Q: The target is the dinitrogenase iron-molybdenum cofactor biosynthesis domain-containing protein from Thermoanaerobacterium thermosaccharolyticum: MSIRVAVASSDGKFINSHFGRTKSFLIFDVENKKYKFIEKRENNPACYFGEHTYEGMEKSIELISDCNAIIASRIGIGAATLLIKNGIHPYEVVGFINDVLDQFASKIDEKAII

The starting antibody Fv, numbered sequentially along each chain: VH: EVQLVESGGGLVQPGKSLKLSCEASGFTFSDSKMHWVRQAPGRGLESVAYIDFDGSSKKYADAVKGRFTVSRDNAKNLLFLQMNILKSEDTAMYYCARKHRGYLYWGQGTMVTVSS VL: DIQMTQSPSSLPASLGDRVTINCQASQDIRKFLNWYQQKPGKAPKLLIYYANRLGDGVPSRFSGSGSGRDSSFTISSLESEDIGSYYCQQYLESLRTFGPGTKLEIK

Structure prediction before any mutation:
Amino acid sequence: MSIRVAVASSDGKFINSHFGRTKSFLIFDVENKKYKFIEKRENNPACYFGEHTYEGMEKSIELISDCNAIIASRIGIGAATLLIKNGIHPYEVVGFINDVLDQFASKIDEKAII
Amino acid sequence: EVQLVESGGGLVQPGKSLKLSCEASGFTFSDSKMHWVRQAPGRGLESVAYIDFDGSSKKYADAVKGRFTVSRDNAKNLLFLQMNILKSEDTAMYYCARKHRGYLYWGQGTMVTVSS
Amino acid sequence: DIQMTQSPSSLPASLGDRVTINCQASQDIRKFLNWYQQKPGKAPKLLIYYANRLGDGVPSRFSGSGSGRDSSFTISSLESEDIGSYYCQQYLESLRTFGPGTKLEIK
């Protein structure tokens, strides 16, 4: 039994990206209080200057629709609402990916998310 | 446990109408995007209709556009497919399907036979 | 609508064979592609999602690959329980479309 987690990061080390602006998601599986990197998924950000919001956001959510959780530095209220309706628990955290995932994996009840 | 139970199928004559129902349980129905998918005997799977969480967005396969209407009652956990002006090529097993994590979970289906 | 094709339409194979099924989309679907198995009289079952990710509880002999317009599905060593029909499905669009299916049969 594992929990799939998406992480919004610009450099692959630090969680500093807004959900709506990230160009990629790093995908991890969390199991037995440990985590494992799965893959990077390229994203077309929902927030361009001026022209799109909801269609881009829905594509980003579909891109991570197999995930139970998303970790980003910021997640707007509208995006958080849609994520929750899609079964994806939003978490706003800033920090190094390995530190954040260590804490996440050690504290999370896998059954409560799934 | 998650359950999707289709009903309302049967034998009908061409040009007539039929309404299918799907009763959902074991999950939050109002948070789920839903689909109807059909399969003619001995043939492949064909998407029929899509409906979002609250019914504000609906999509239909070209073969059924203008004849079929998908709807939902979130208070009763019901998904519907109204099928009008039925044709012999609409003969198929009709599946109710729930979107979960990017893929579909399927009911058992209800058979619709359109024949004179 | 995004049209999907599959080849072959019918695939006779022997137990232990490596089996490959191909799927092609009419346009770029990135990796928004699922593979389903359907046994006679049963509803379809998910095997592969996001082109190459194994569904929960699915045996590791099943795998998928591909992106863009071309995708493939492989069974590394065919077992008797693998007999049935296999369908690819795109989910780039809300109205999902399926390939016409591949019937996998024992020779």
């Amino acid at each position: 039994m594992s929990i799939r987690v998406a992480v919004a990061s610009s450099d692959g080390k630090f969680i500093n990206s807004h959900f709506g602006r990230t160009k990629s998601f790093l995908i991890f599986d969390v199991e037995n209080k440990k985590y494992k990197f799965i893959e990077k998924r390229e994203n077309n950000p929902a927030c361009y200057f001026g022209e799109h919001t909801y269609e881009g956001m829905e594509k980003s959510i579909e891109l991570i629709s197999d995930c139970n959780a998303i970790i980003a530095s910021r997640i707007g209220i509208g995006a958080a609402t849609l994520l929750i309706k899609n079964g994806i628990h939003p978490y706003e955290v800033v920090g190094f990916i390995n530190d954040v995932l260590d804490q996440f994996a050690s504290k999370i009840d896998e059954k409560a998310i799934i | 446990e998650v359950q999707l139970v289709e009903s309302g199928g049967g034998l009908v004559q061409p040009g007539k109408s039929l309404k299918l129902s799907c009763e959902a349980s074991g999950f939050t129905f109002s948070d789920s995007k839903m689909h109807w998918v059909r399969q003619a005997p001995g043939r492949g799977l064909e998407s029929v209709a899509y409906i979002d969480f609250d019914g504000s967005s609906k999509k239909y396969a070209d073969a059924v556009k203008g004849r079929f209407t998908v709807s939902r009652d979130n208070a009763k956990n019901l998904l519907f497919l109204q099928m009008n002006i039925l044709k012999s090529e609409d003969t198929a097993m009709y599946y109710c399907a729930r979107k979960h994590r990017g893929y579909l979970y399927w009911g058992q289906g209800t058979m619709v036979t359109v024949s004179s | 609508d995004i049209q999907m094709t599959q080849s072959p339409s019918s695939l006779p194979a022997s137990l232990g064979d490596r089996v490959t099924i191909n799927c092609q989309a009419s346009q770029d679907i990135r990796k928004f592609l699922n593979w389903y198995q359907q046994k006679p009289g049963k509803a379809p079952k998910l095997l592969i999602y996001y082109a190459n990710r194994l569904g929960d509880g699915v045996p590791s002999r099943f795998s998928g690959s591909g992106s863009g317009r071309d995708s493939s599905f492989t069974i590394s060593s065919l077992e008797s329980e693998d007999i049935g029909s296999y369908y690819c499905q795109q989910y780039l669009e809300s109205l999902r479309t399926f390939g016409p299916g591949t019937k996998l049969e024992i020779k």

A: All structures and binding effects here are model predictions, so experiments might show something different.

Q: Light-chain R53, in CDR-L2, grazes target R4, I38, E39 and R41. How does R53K rate?

A: Neutral, most likely. Lysine forms a salt bridge with target E39 but lies near the positive R41, and light-chain Y49 loses its hydrogen bond to target R4. These effects may cancel, so the start remains the working design.

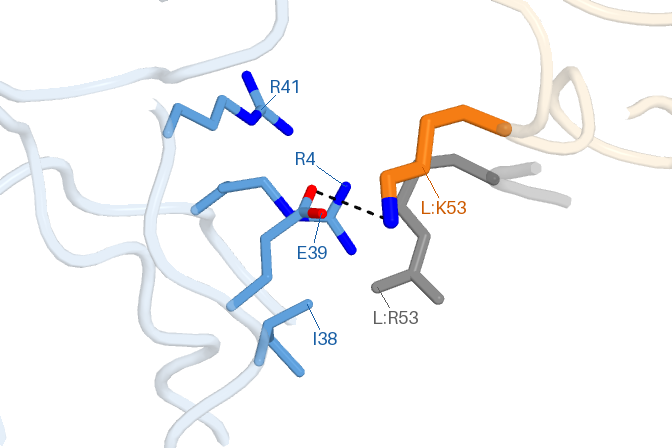
Light-chain R53K beside target R4, I38, E39 and R41, with the old side chain gray, the new one orange and the target blue. In every panel, a dashed line is a polar contact in that particular model; the discussion ignores those that don't recur across predictions.

Q: Heavy-chain D31, in CDR-H1, salt-bridges target K85. Heavy-chain R101, in CDR-H3, rests on target S65 and D66, hydrogen-bonding to the D66 backbone. Which way does affinity move with D31L+R101F?

A: Sharply downward, by prediction. The mutant cannot be placed reliably and is dropped. Hydrophobic side chains probably cannot replace those polar bonds.

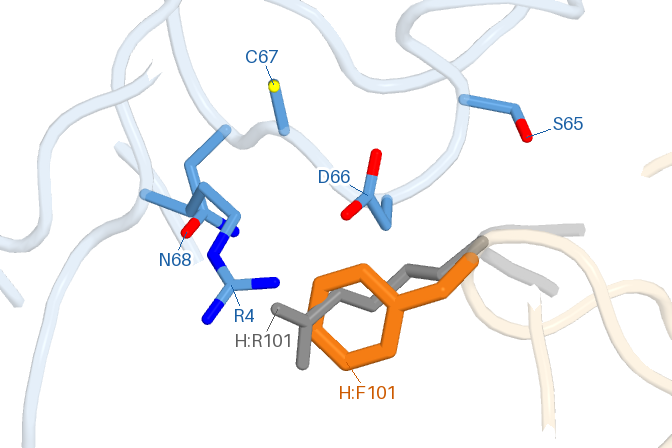
Heavy-chain R101F with target S65, D66 and C67.

Q: At the same positions, compare heavy-chain D31N+R101K with the working design. Which binds more tightly?

A: The mutant is predicted to, and it becomes the working design. N31 lies against target K85 and hydrogen-bonds to it, while K101 rests on target D66. Staying polar seems to suit these sites, though neither swap can be credited alone.

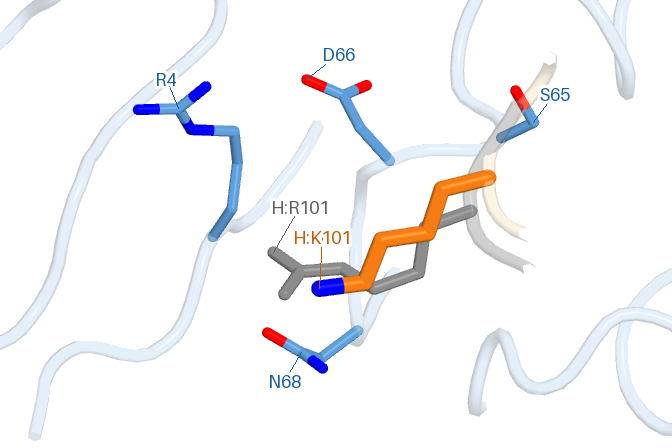
Heavy-chain R101K with target S65, D66 and N68.

Q: Heavy-chain F53, in CDR-H2, leans on target K85. Light-chain F32, in CDR-L1, covers target E62 and L63. Does binding rise with F53L+F32Y?

A: No, predicted binding falls steeply, and the mutant is discarded. No trustworthy complex emerges. Losing one ring or adding a hydroxyl to the other could spoil the fit.

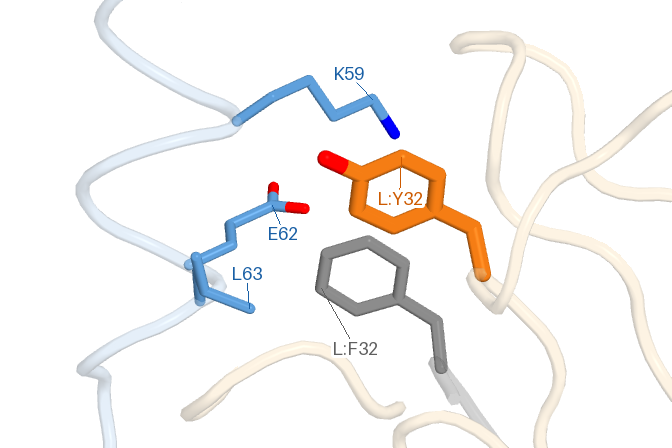
Light-chain F32Y with target K59, E62 and L63.

Q: Heavy-chain K101 touches target D66, and light-chain Y91, in CDR-L3, lies against target E62. How does K101R+Y91H rate?

A: Harmful, most likely, so both are left behind. Arginine regains its bond to the target D66 backbone, and histidine hydrogen-bonds to target E62. But heavy-chain N31 and light-chain Y49 and R53 lose their polar links to target K85, D66 and E39, respectively, which may outweigh the gains.

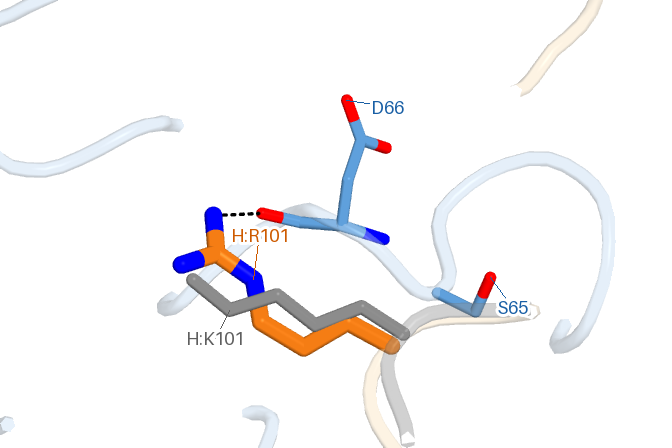
Heavy-chain K101R with target S65 and D66.

Q: Light-chain Y50, in CDR-L2, sits against target R41 and L63. Light-chain R53 now salt-bridges target E39, close to the positive R4 and R41. Where does Y50D+R53E take affinity?

A: Far downward, as modelled, so it is rejected. Its placement is uncertain. Acids might seem to suit the target's arginines, but they would probably repel E39 and put charge against the hydrophobic L63.

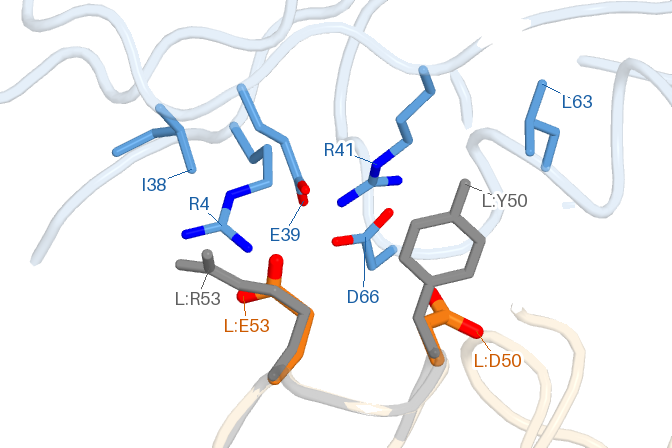
Light-chain Y50D+R53E, overlaid on the earlier design's pose, with target R4, E39, R41 and L63.

Q: Heavy-chain N31 hydrogen-bonds to target K85, and light-chain Y91 contacts target E62. Which binds more tightly, N31L+Y91F or the working design?

A: The working design, by a wide predicted margin, and it stays. The mutant finds no dependable binding position. Both swaps remove polar groups. Leucine at heavy-chain 31 now appears in two heavy losses, though never alone.

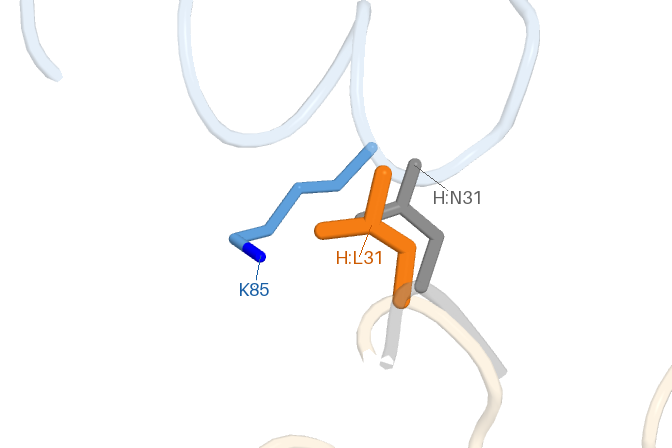
Heavy-chain N31L, overlaid on the earlier design's pose, with target K85.

Q: Heavy-chain N31 and F53 both press against target K85. Does binding rise after N31E+F53Q?

A: No, it is expected to fall sharply, and neither swap is kept. Glutamate only brushes target K85, and glutamine skims K85 and N86. The opposite charge yields no salt bridge, and the ring's cover over the lysine's hydrocarbon stretch is probably missed.

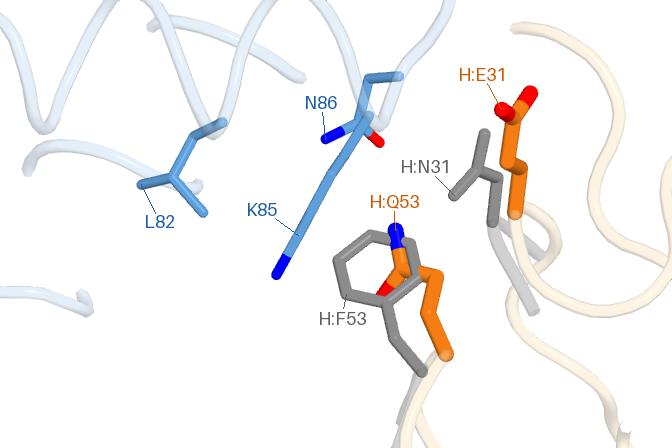
Heavy-chain N31E+F53Q with target L82, K85 and N86.

Q: Heavy-chain F53 contacts target K85, while light-chain R30, in CDR-L1, hydrogen-bonds to the backbone of target E42. How does F53E+R30Y rate?

A: Very harmful, most likely, so it is set aside. No convincing complex is modelled. Losing the ring or the backbone bond could be responsible.

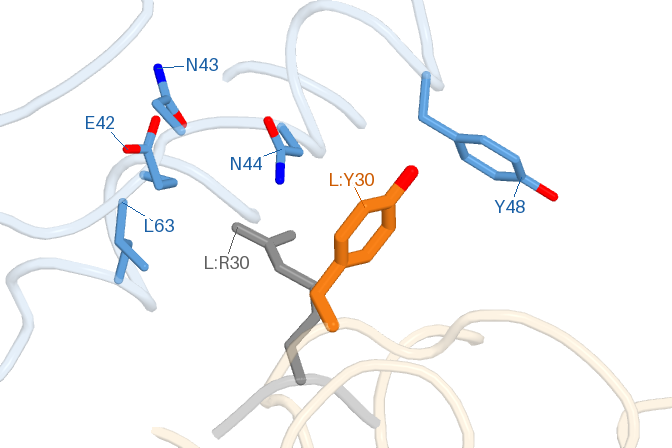
Light-chain R30Y with target E42, N44 and Y48.

Q: Which way does affinity move with light-chain R30D alone, replacing the arginine bonded to target E42?

A: Steeply downward in the prediction, so arginine stays. Aspartate hardly reaches target E42 and cannot donate that bond. Heavy-chain K99 gains a hydrogen bond to target N86, but those to target K85, S65 and R4 vanish, suggesting a wider disturbance.

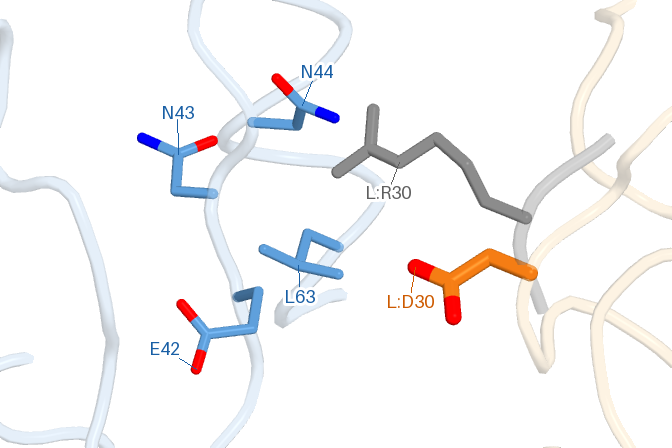
Light-chain R30D with target E42, N43 and N44.

Q: Heavy-chain G102, in CDR-H3, bonds through its backbone to target S65. Does G102K or the working design bind more tightly?

A: G102K is predicted to, and it is carried forward. The lysine settles against target D66, plausibly adding contact and complementary charge. Heavy-chain K101 shifts from D66 to bond with the target's S65 and C67 backbone, and light-chain R96 salt-bridges target E62. Heavy-chain N31 loses its hydrogen bond.

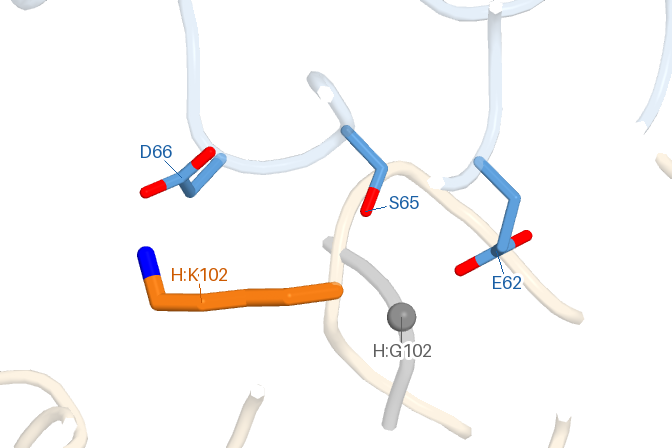
Heavy-chain G102K with target E62, S65 and D66.

Q: Light-chain Y50 still touches target R41 and L63, and light-chain R53 pairs with target E39 near R4 and R41. Does binding rise after Y50L+R53K?

A: Yes, predicted binding rises, and both join the working design. Leucine meets target L63, a hydrophobic match. Lysine keeps the E39 salt bridge and lies along R41, no longer close to R4. Heavy-chain K99 and K102 gain hydrogen bonds to target N86 and S65, while light-chain R30 and R96 lose their links to target E42 and E62. R53K alone looked neutral earlier, which hints at Y50L or the combination, but the background has changed.

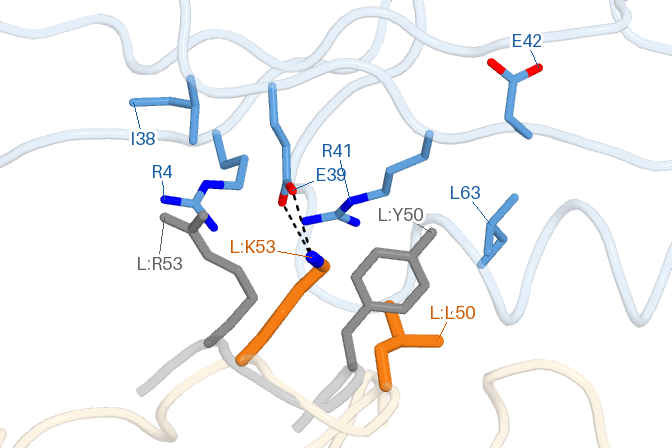
Light-chain Y50L+R53K with target R4, E39, R41 and L63.

Q: Heavy-chain H100, in CDR-H3, only skims target K85, N86 and G87. How does H100Y rate?

A: Neutral, most likely, so histidine stays. Tyrosine lies against target N86 and G87, and heavy-chain K99 gains a hydrogen bond to target S65. The contacts don't explain why no benefit follows.

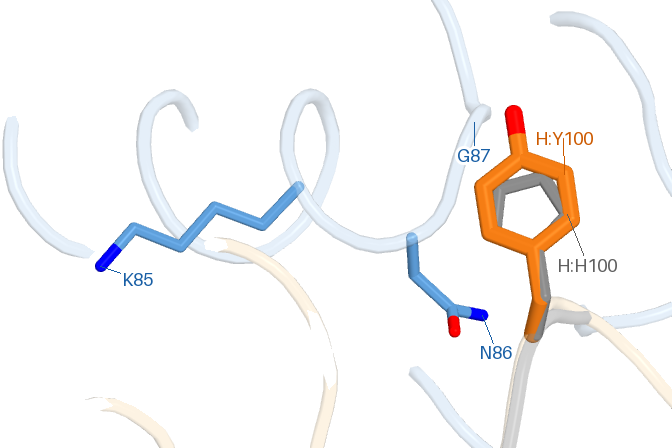
Heavy-chain H100Y with target K85, N86 and G87.

Q: Light-chain R30 now makes only glancing contact with target E42, N44 and K59. Where does R30D take affinity in this background?

A: Upward, by prediction, and it is adopted. D30 rests against target Y48, as does light-chain D28, which also hydrogen-bonds to it. Heavy-chain H100 closes onto target N86, though light-chain L92 loses some contact with target K59. The earlier R30D removed a backbone bond. Here that bond is already gone, which may explain the reversal.

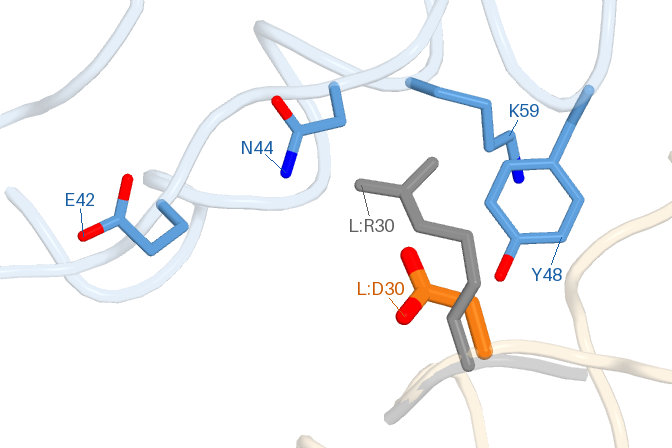
Light-chain R30D with target E42, N44, Y48 and K59.

Q: Light-chain F32 now spans target K59 and E62. Which binds more tightly, F32L or the working design?

A: The working design is expected to, so it stands. Leucine retains only target K59. Light-chain D30 and R96 gain salt bridges to target K59 and E62, but heavy-chain H100 and K101 lose contacts with target N86, and light-chain K31 loses its bond to target E42. The ring probably helps seat the binder on this helix.

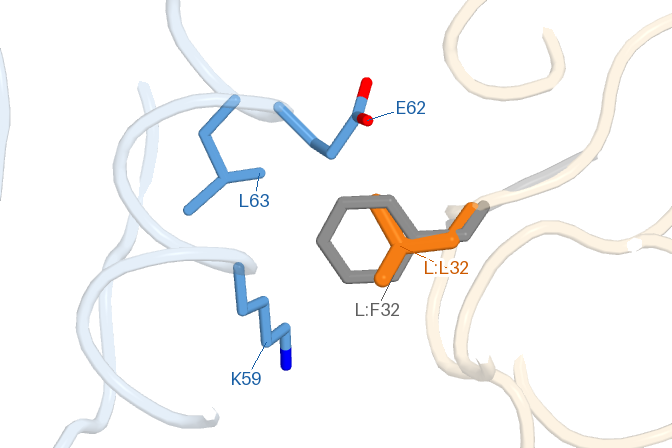
Light-chain F32L with target K59, E62 and L63.

Q: Which design comes out best?

A: The one with heavy-chain D31N+R101K+G102K and light-chain R30D+Y50L+R53K. It is predicted to bind far better than the start, with a confidently modelled interface: VH: EVQLVESGGGLVQPGKSLKLSCEASGFTFSNSKMHWVRQAPGRGLESVAYIDFDGSSKKYADAVKGRFTVSRDNAKNLLFLQMNILKSEDTAMYYCARKHKKYLYWGQGTMVTVSS VL: DIQMTQSPSSLPASLGDRVTINCQASQDIDKFLNWYQQKPGKAPKLLIYLANKLGDGVPSRFSGSGSGRDSSFTISSLESEDIGSYYCQQYLESLRTFGPGTKLEIK

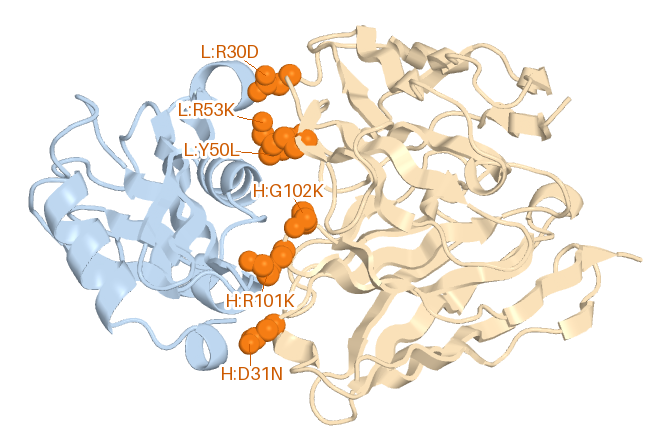
The final complex, with the target pale blue, the binder pale orange and side chains that differ from the start as orange spheres.

Q: What does this target want from a binder?

A: On the target helix carrying E58, K59, E62 and L63, the predictions favor positive partners for the acids, supplied by heavy-chain K33 and K99. They also favor rings at light-chain 32 and 91, and leucine at light-chain 50 against L63. The target's S65 to C67 loop suits lysines at heavy-chain 101 and 102, and target E39 suits a positive residue at light-chain 53.

Target K85 appears to prefer a small polar residue at heavy-chain 31 and phenylalanine at heavy-chain 53, although that evidence comes from paired swaps. Target Y48 is engaged by light-chain D28, D30 and L92.

The predictions argue against replacing either phenylalanine, pairing hydrophobic swaps at heavy-chain 31 and 101, or putting acids at both light-chain 50 and 53. Aspartate at light-chain 30 is favored only in the later background, where arginine has already lost its backbone bond.